The target was an anti-anti-sigma factor from Streptomycetaceae.

Target sequence: MTALPSPLLTVTAEEGPGWVRLRLTGDLDYDTSSELVARAMEQLAARPGLDELYLDCAGLEMCDSMGVSALLQVHRDTAARRVRLHVEEAPPFLDRIMRITGIDHLFARQEQKDRRPARGAGEEGPSDPHPSPTS

Starting minibinder sequence: GWRAIFAAADRAFKNEEVTSEQAEEIILDLDEMSRELLSEGEVTEEEYFEMLEMLIHLLGLMQELARKEAAAAN

The predicted pose of the binder on its target:
Amino acid sequence: MTALPSPLLTVTAEEGPGWVRLRLTGDLDYDTSSELVARAMEQLAARPGLDELYLDCAGLEMCDSMGVSALLQVHRDTAARRVRLHVEEAPPFLDRIMRITGIDHLFARQEQKDRRPARGAGEEGPSDPHPSPTS
Amino acid sequence: GWRAIFAAADRAFKNEEVTSEQAEEIILDLDEMSRELLSEGEVTEEEYFEMLEMLIHLLGLMQELARKEAAAAN
């Protein structure tokens, strides 16, 4: 139980044409999960023409099962609005948890840089972000 | 069917009848089963999401097992 807040979750938004990126820093747990969900819903409500929502997870330090539940809820909220949800820069612990729980298949994903990135293929400047979801 | 299988895993994790490593293997097996059931049309999309929520719950139990194991090891 987290009787005292450990490091807070910081969610900062960055936007561009048809997309929003939420940068997550800190812990995604029981105390902070509702903030992620609320912030995602704010972006969806404020931008009814949104195409893509990106969660930049490079700064996540911890994610428990409540955090994974929040990710699933964000997926449900974006899917209801036909917004593609992407998870970026997932640390190994998060990638493992998402894979174990099967929610990995719900997100558009960009592979790590252990393979050659094409020009404009992903992280540094998507010109045409076009995820290819397979069931 | 699948609800009974998930209920059995829940009891095993809560009763600490498995290690956290064994729990992970069980969760992976359950994930594979849930995907097969969905792909074969044996469950609805809503039922599939229920299974995902149950997997997330089991992950939480697995993480508690791991914490207790780490505390016991000092």

All structures and binding outcomes described here were computed, and none was measured experimentally.

The first variant introduced Y48W and E53Q into helix 3 of the binder. The starting design could not be placed reliably on the target, so neither original residue had assignable contacts. Compared with that design, the computed outcome was negative for binding. The variant's placement was also uncertain, leaving the decline unexplained, and the starting design remained the running best.

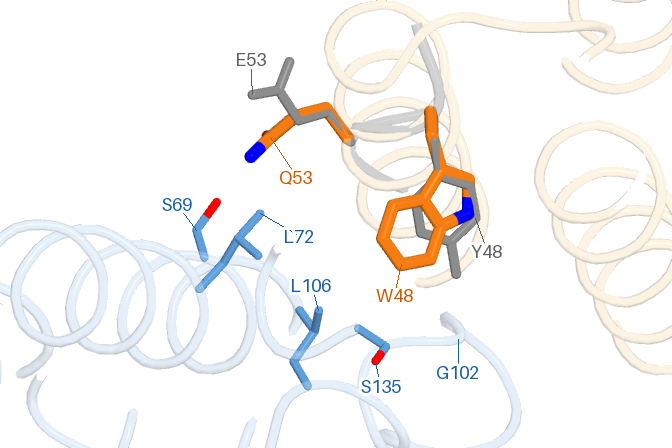
Y48W and E53Q near target S69, L72, G102 and L106, with the old binder laid onto the new pose, old side chains in gray, new ones in orange and target residues in blue. Each close-up shows one of several predicted models, with close polar atoms joined by dashes; the discussion ignores those that don't recur across predictions.

E24D and L28I shortened an acidic side chain and moved a hydrophobic branch point in helix 2, at positions with no known partners. The predicted effect on binding was negative. No dependable binding mode emerged to suggest why.

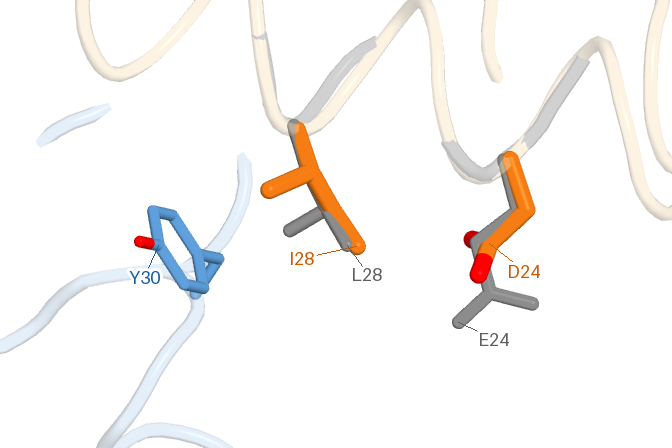
E24D and L28I with target Y30, the old binder overlaid on the new pose.

L28N in helix 2 and L52I in helix 3 replaced leucines whose contacts were likewise undefined. With both introduced, the predicted verdict was impaired binding. The complex stayed unresolved and offered no structural explanation.

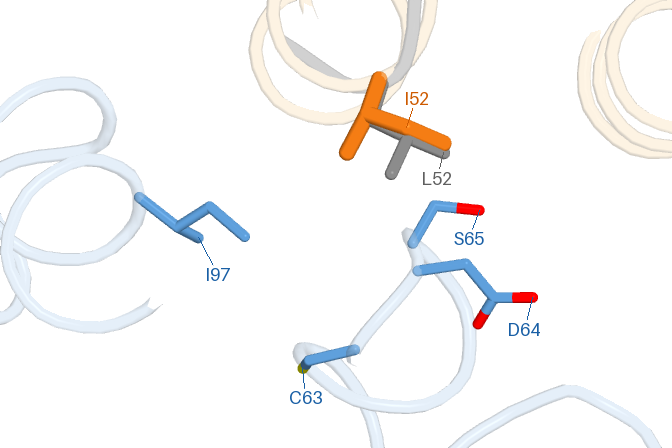
L52I near target C63, D64, S65 and I97, the old binder overlaid on the new pose.

L28W and D31Y in helix 2 were combined with I56L and Q63Y in helix 3, adding considerable aromatic bulk at sites without established contacts. Binding was computed to be worse than for the running best. The larger side chains did not yield a credible pose.

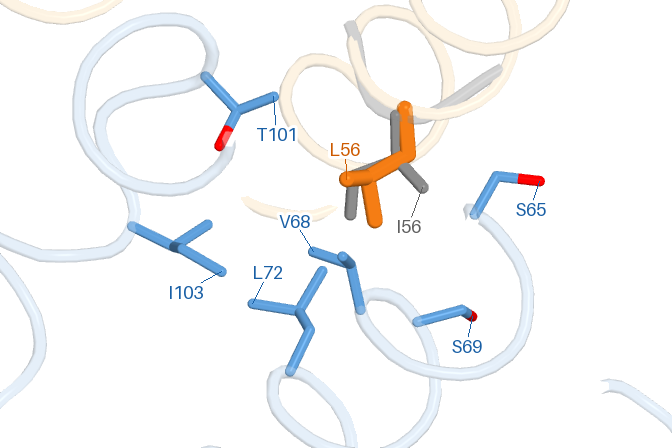
I56L among target S65, V68, S69, L72, T101 and I103.

R35H in helix 2 and Q63F in helix 3 exchanged flexible polar side chains, again without known partners, for rings. Their predicted effect on binding was unfavorable. Placement remained uncertain, so no contact could account for the result.

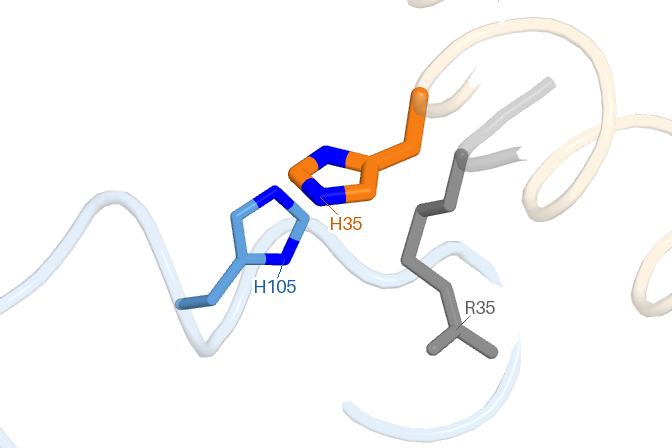
R35H beside target H105.

I27L in helix 2 and L52A in helix 3 altered hydrophobic residues with no assignable contacts. The verdict was a large improvement in predicted binding, and this variant became the running best. The binder now adopted a defined pose, in which L27 lay against target I100 and A52 grazed target T101. Leucine generally favors helices more than isoleucine does and may have fitted I100 better, but the contributions of the two mutations could not be separated.

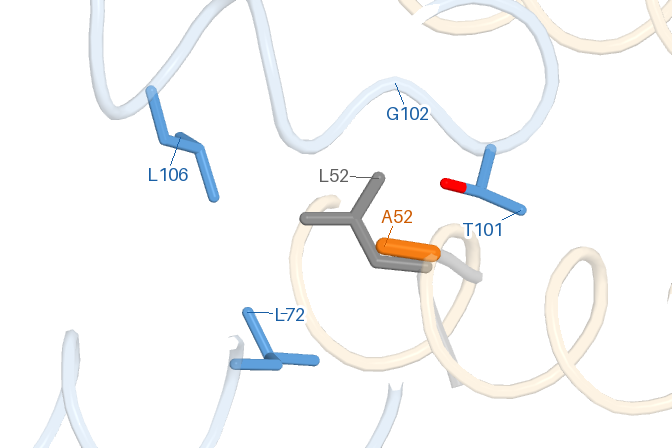
L52A near target L72, T101, G102 and L106.

The next variant carried R35H, E46Y, F49I and Q63S. Binder R35 had formed a salt bridge with target D104 and rested on H105, while E46 had no steady partner. Binder F49 had covered target L72, R76 and L106, and Q63 had met D64 and hydrogen-bonded to the S65 backbone. Against the running best, the computed outcome was strongly negative. The pose became unreliable, possibly because the shorter side chains at 35, 49 and 63 gave up charge pairing, aromatic surface and reach together.

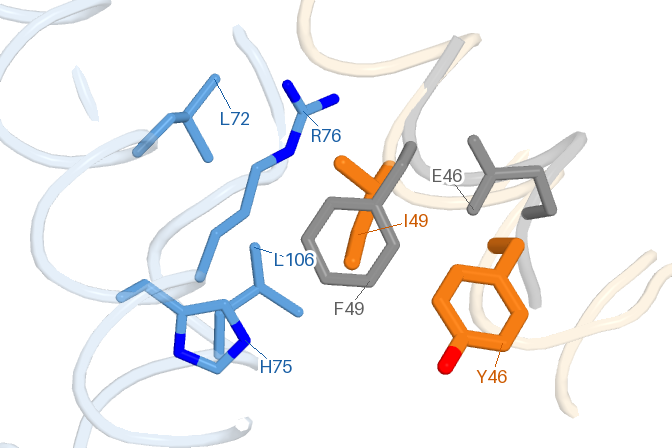
F49I and E46Y near target L72, H75, R76 and L106.

L28M, E46I, Y48F and I56L were tested together. Binder L28 had contacted target R99 and I100, E46 had been free, and I56 had sat against S65, V68 and T101. Binder Y48 had touched target H105 and L106 and hydrogen-bonded to the G102 backbone. The predicted effect on binding was sharply negative, and the complex lost its definition. Removal of the tyrosine hydroxyl or altered side-chain shape at 28 and 56 may have contributed.

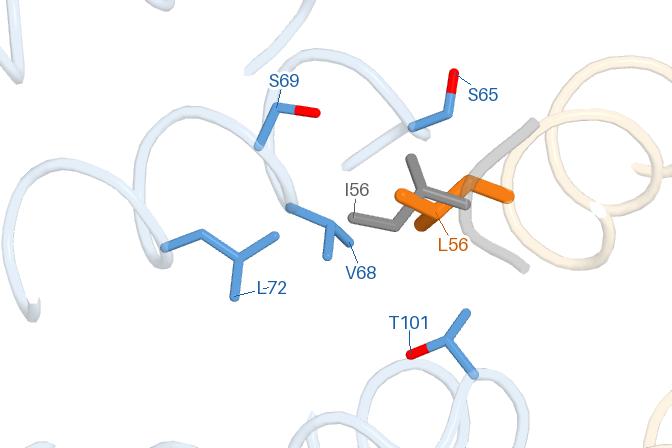
I56L near target S65, V68, S69, L72 and T101.

L27F, Y48T, L59T and Q63H came next. Binder L27 had met target I100, Y48 the G102, H105 and L106 patch, and Q63 the D64–S65 segment. Binder L59 had nestled among target S65, V68, I97 and T101. With these mutations, predicted binding was severely impaired, and no trustworthy pose remained. A small, polar threonine at 59 would probably cover that largely nonpolar surface poorly, although any of the mutations could have been responsible.

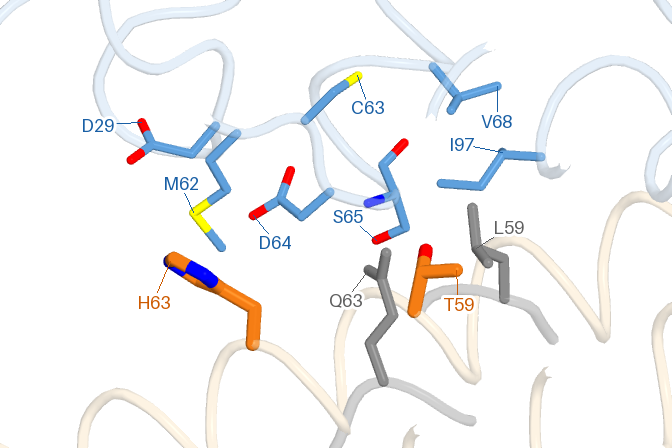
L59T and Q63H near target D29, M62, C63, D64, S65, V68 and I97.

Another variant combined L27V, L38I, I56M and L59Q. Binder L27 had leaned on target I100, L38 had only brushed R109, and I56 and L59 had shared the surface around S65, V68 and T101. Computed binding fell far below that of the running best. New contacts could not be assigned, but reduced reach at 27 and a polar amide at 59 plausibly weakened the hydrophobic face.

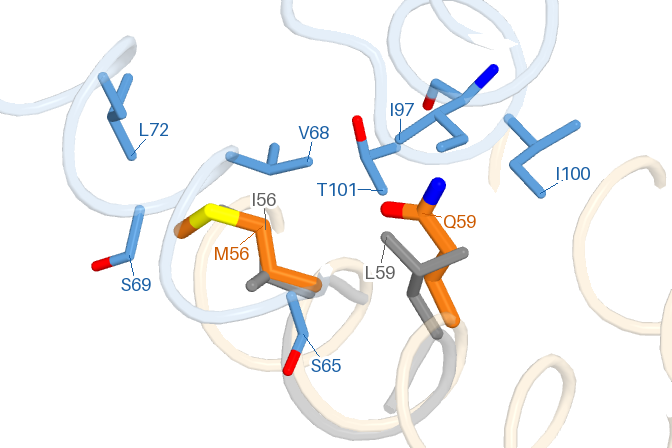
I56M and L59Q near target S65, V68, S69, L72, I97, I100 and T101, the variant overlaid on the earlier design's pose.

L28P and L38F both lay in helix 2, where L28 had touched target R99 and I100 and L38 had made marginal contact with R109. The predicted effect on binding was strongly adverse, and the binder could no longer be placed with confidence. Proline lacks the backbone NH needed for helical hydrogen bonding, making distortion of helix 2 a likely cause.

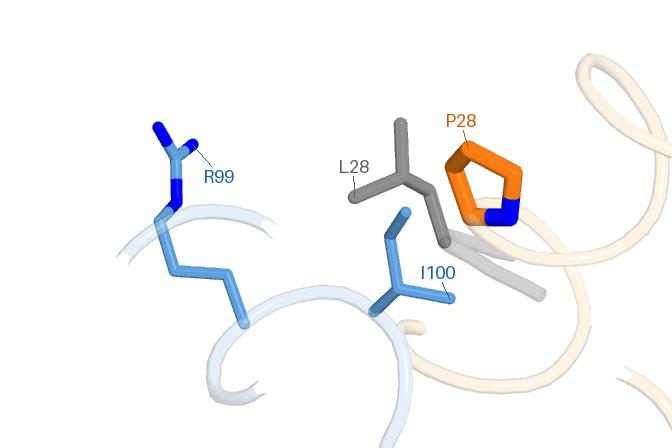
L28P beside target R99 and I100.

E24D, E53R, L55R and I56F were then introduced. Binder E24 had formed a salt bridge with target R96 and touched I100, and E53 had paired with R76. Binder L55 and I56 had both met target T101, with I56 also reaching S65 and V68. The verdict was a large loss of predicted binding, with no settled pose. Arginine at 53 probably replaced attraction to R76 with repulsion, while the bulkier residues at 55 and 56 may have crowded T101.

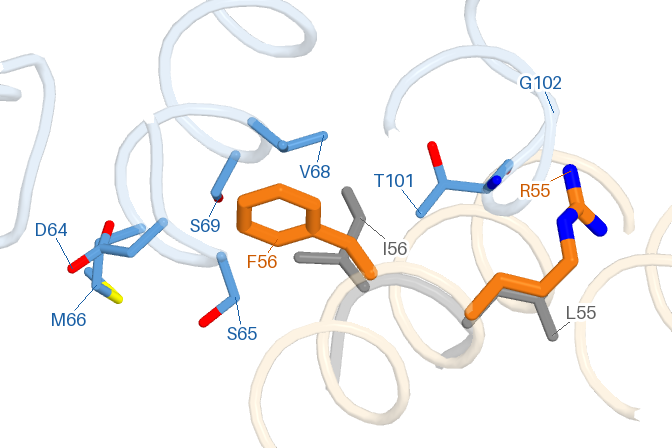
I56F and L55R near target D64, S65, M66, V68, S69, T101 and G102, the variant overlaid on the earlier design's pose.

D31F and A52F placed aromatic rings where binder D31 had skimmed target R99 through G102 and A52 had grazed T101. Relative to the running best, the computed outcome was heavily negative. The pose became indeterminate, perhaps because rigid rings could not both be accommodated around the target's T101–G102 turn.

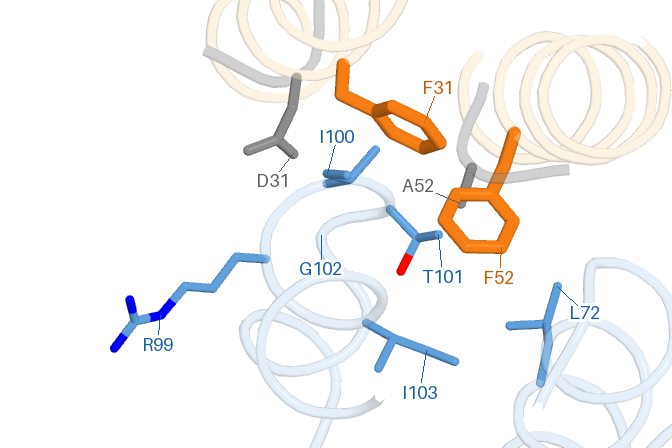
D31F and A52F near target L72, R99, I100, T101, G102 and I103.

E21K, V43I, A52L and L55I formed the next variant. Binder E21 in helix 2 and V43 in a loop had no persistent target contacts, whereas A52 had lightly touched target T101 and L55 had rested against it. The predicted effect on binding was positive, and the variant became the running best.

The restored L52 reached target L72, I55 kept the T101 contact, and K21 and I43 remained unengaged. Elsewhere, binder D31 settled against target G102, and E53 gained contact with L72 and a hydrogen bond to S69. Binder Y48 lost its interactions with target G102, H105 and L106, suggesting that they were dispensable. Better hydrophobic filling at 52 was a plausible, though not isolated, source of the gain. The return of leucine also pointed to I27L as the more important part of the earlier improvement.

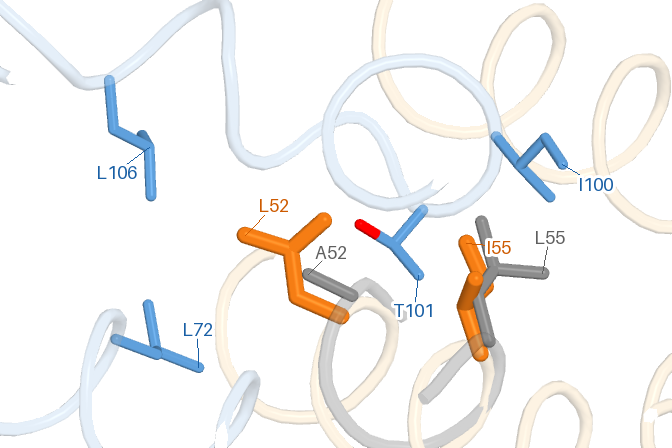
A52L and L55I near target L72, I100, T101 and L106.

D31R and I55A changed the binder residues lying against target G102 and T101, respectively. With both introduced, the predicted verdict was improved binding, and they were carried into the running best. R31 extended along target R99, G102 and H105, formed a salt bridge with D104, and hydrogen-bonded to H105 and the R99 backbone. A55 still met target T101, binder L52 gained contact with G102, and E53 lost its hydrogen bond to S69. Arginine's length and positive charge probably suited this polar edge, although the smaller residue at 55 may also have helped.

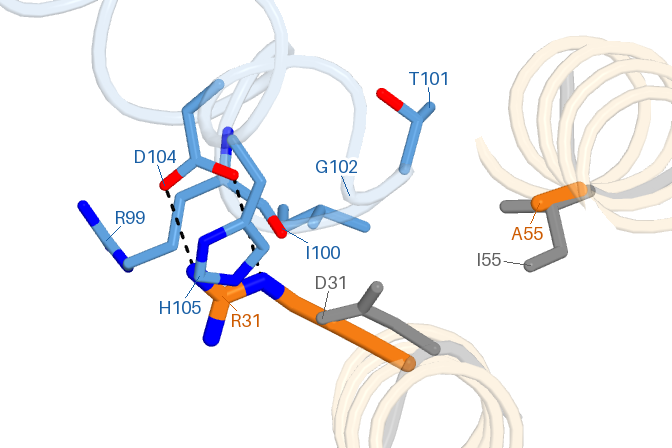
D31R and I55A near target R99, I100, T101, G102, D104 and H105.

R31Q and R35K replaced the arginine linking target R99, G102, D104 and H105 and its helix 2 neighbor, which touched H105. Binding was computed to be far worse than for the running best. Q31 retained only the G102 contact, while K35 still met H105. Binder E46 also lost a salt bridge with target R76, and F49 lost contact with L106. The decline was consistent with an important role for the R31 network, though R35K was not tested separately.

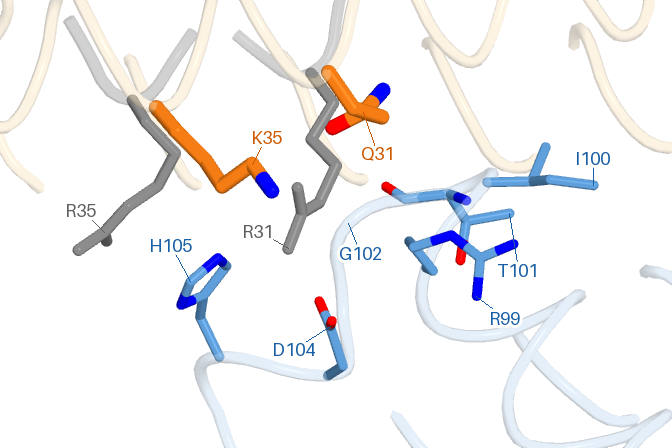
R31Q and R35K near target R99, I100, T101, G102, D104 and H105.

L27Y, L28F, E46D and E53A altered the binder leucines against target I100 and the glutamates paired with target R76. The predicted effect on binding was strongly negative, and no reliable complex was obtained. The rings may have overfilled the space beside I100, while shortening one acid and removing the other probably weakened the pairing with R76.

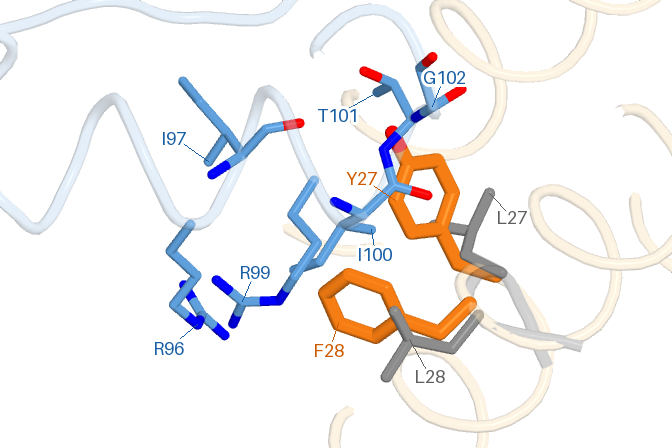
L27Y and L28F near target R96, I97, R99, I100, T101 and G102, the variant overlaid on the earlier design's pose.

L27E and Q63V affected the binder leucine against target I100 and a glutamine that by then only skirted C63, D64, S65 and I97. The verdict was a major impairment of predicted binding, with an uncertain pose. Because the Q63 contacts were slight, placing a charge against nonpolar I100 seemed the likelier cause.

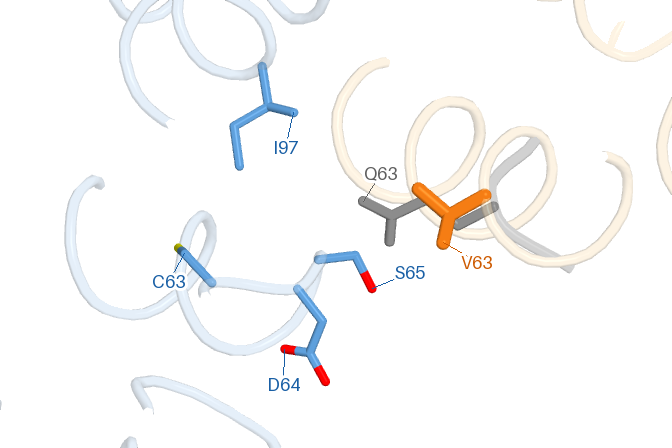
Q63V near target C63, D64, S65 and I97, the variant overlaid on the earlier design's pose.

L52K and E53F changed adjacent helix 3 residues. L52 had contacted target L72, G102 and L106, and E53 had formed a salt bridge with R76. The computed outcome was far poorer than the running best. K52 hydrogen-bonded to the target T101 backbone and touched G102 and I103, while F53 lay against S69, L72 and R76. Binder Y48 gained a hydrogen bond and contact with target H105, but R31 lost its H105 interactions and its side-by-side contact with R99. The new contacts apparently did not offset the lost salt bridge and a charge at a hydrophobic site.

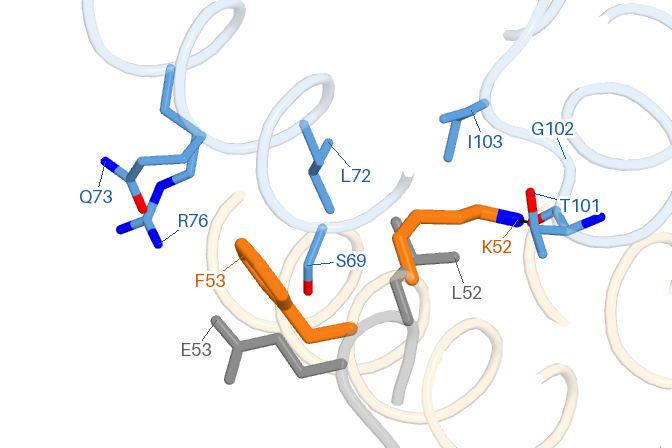
L52K and E53F near target S69, L72, Q73, R76, T101, G102 and I103.

The best design overall was therefore the variant that introduced D31R and I55A. It differed from the start by E21K, I27L, D31R, V43I and L55A, had a confidently modelled interface, and was predicted to bind far better.

Final sequence: GWRAIFAAADRAFKNEEVTSKQAEEILLDLREMSRELLSEGEITEEEYFEMLEMAIHLLGLMQELARKEAAAAN

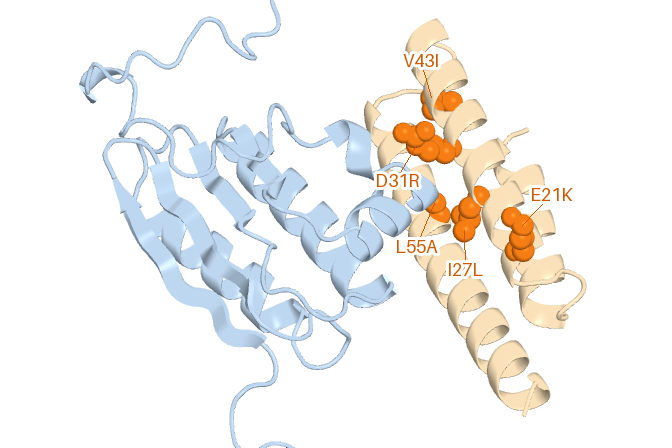
The final complex, with the target in pale blue, the binder in pale orange and side chains differing from the start as orange spheres.

The predictions favored a hydrophobic face across binder helices 2 and 3. It comprised leucines at 27 and 28 against target I100, an aromatic F49 over L72, H75, R76 and L106, and L52 against L72, G102 and L106. Aliphatic I56 and L59 covered the region around target S65 and T101, and alanine sufficed at 55. Complementary charges were favored around this face: binder E24 with target R96, E46 and E53 with R76, and R31 with D104, with both R31 and R35 beside H105.

The predictions disfavored variants with charged or polar residues at 27, 52 or 59, aromatic rings at 27, 28, 52 or 56, proline within helix 2, or loss of R31 or E53. Because every variant combined several mutations, these preferences remained inferences at each individual position.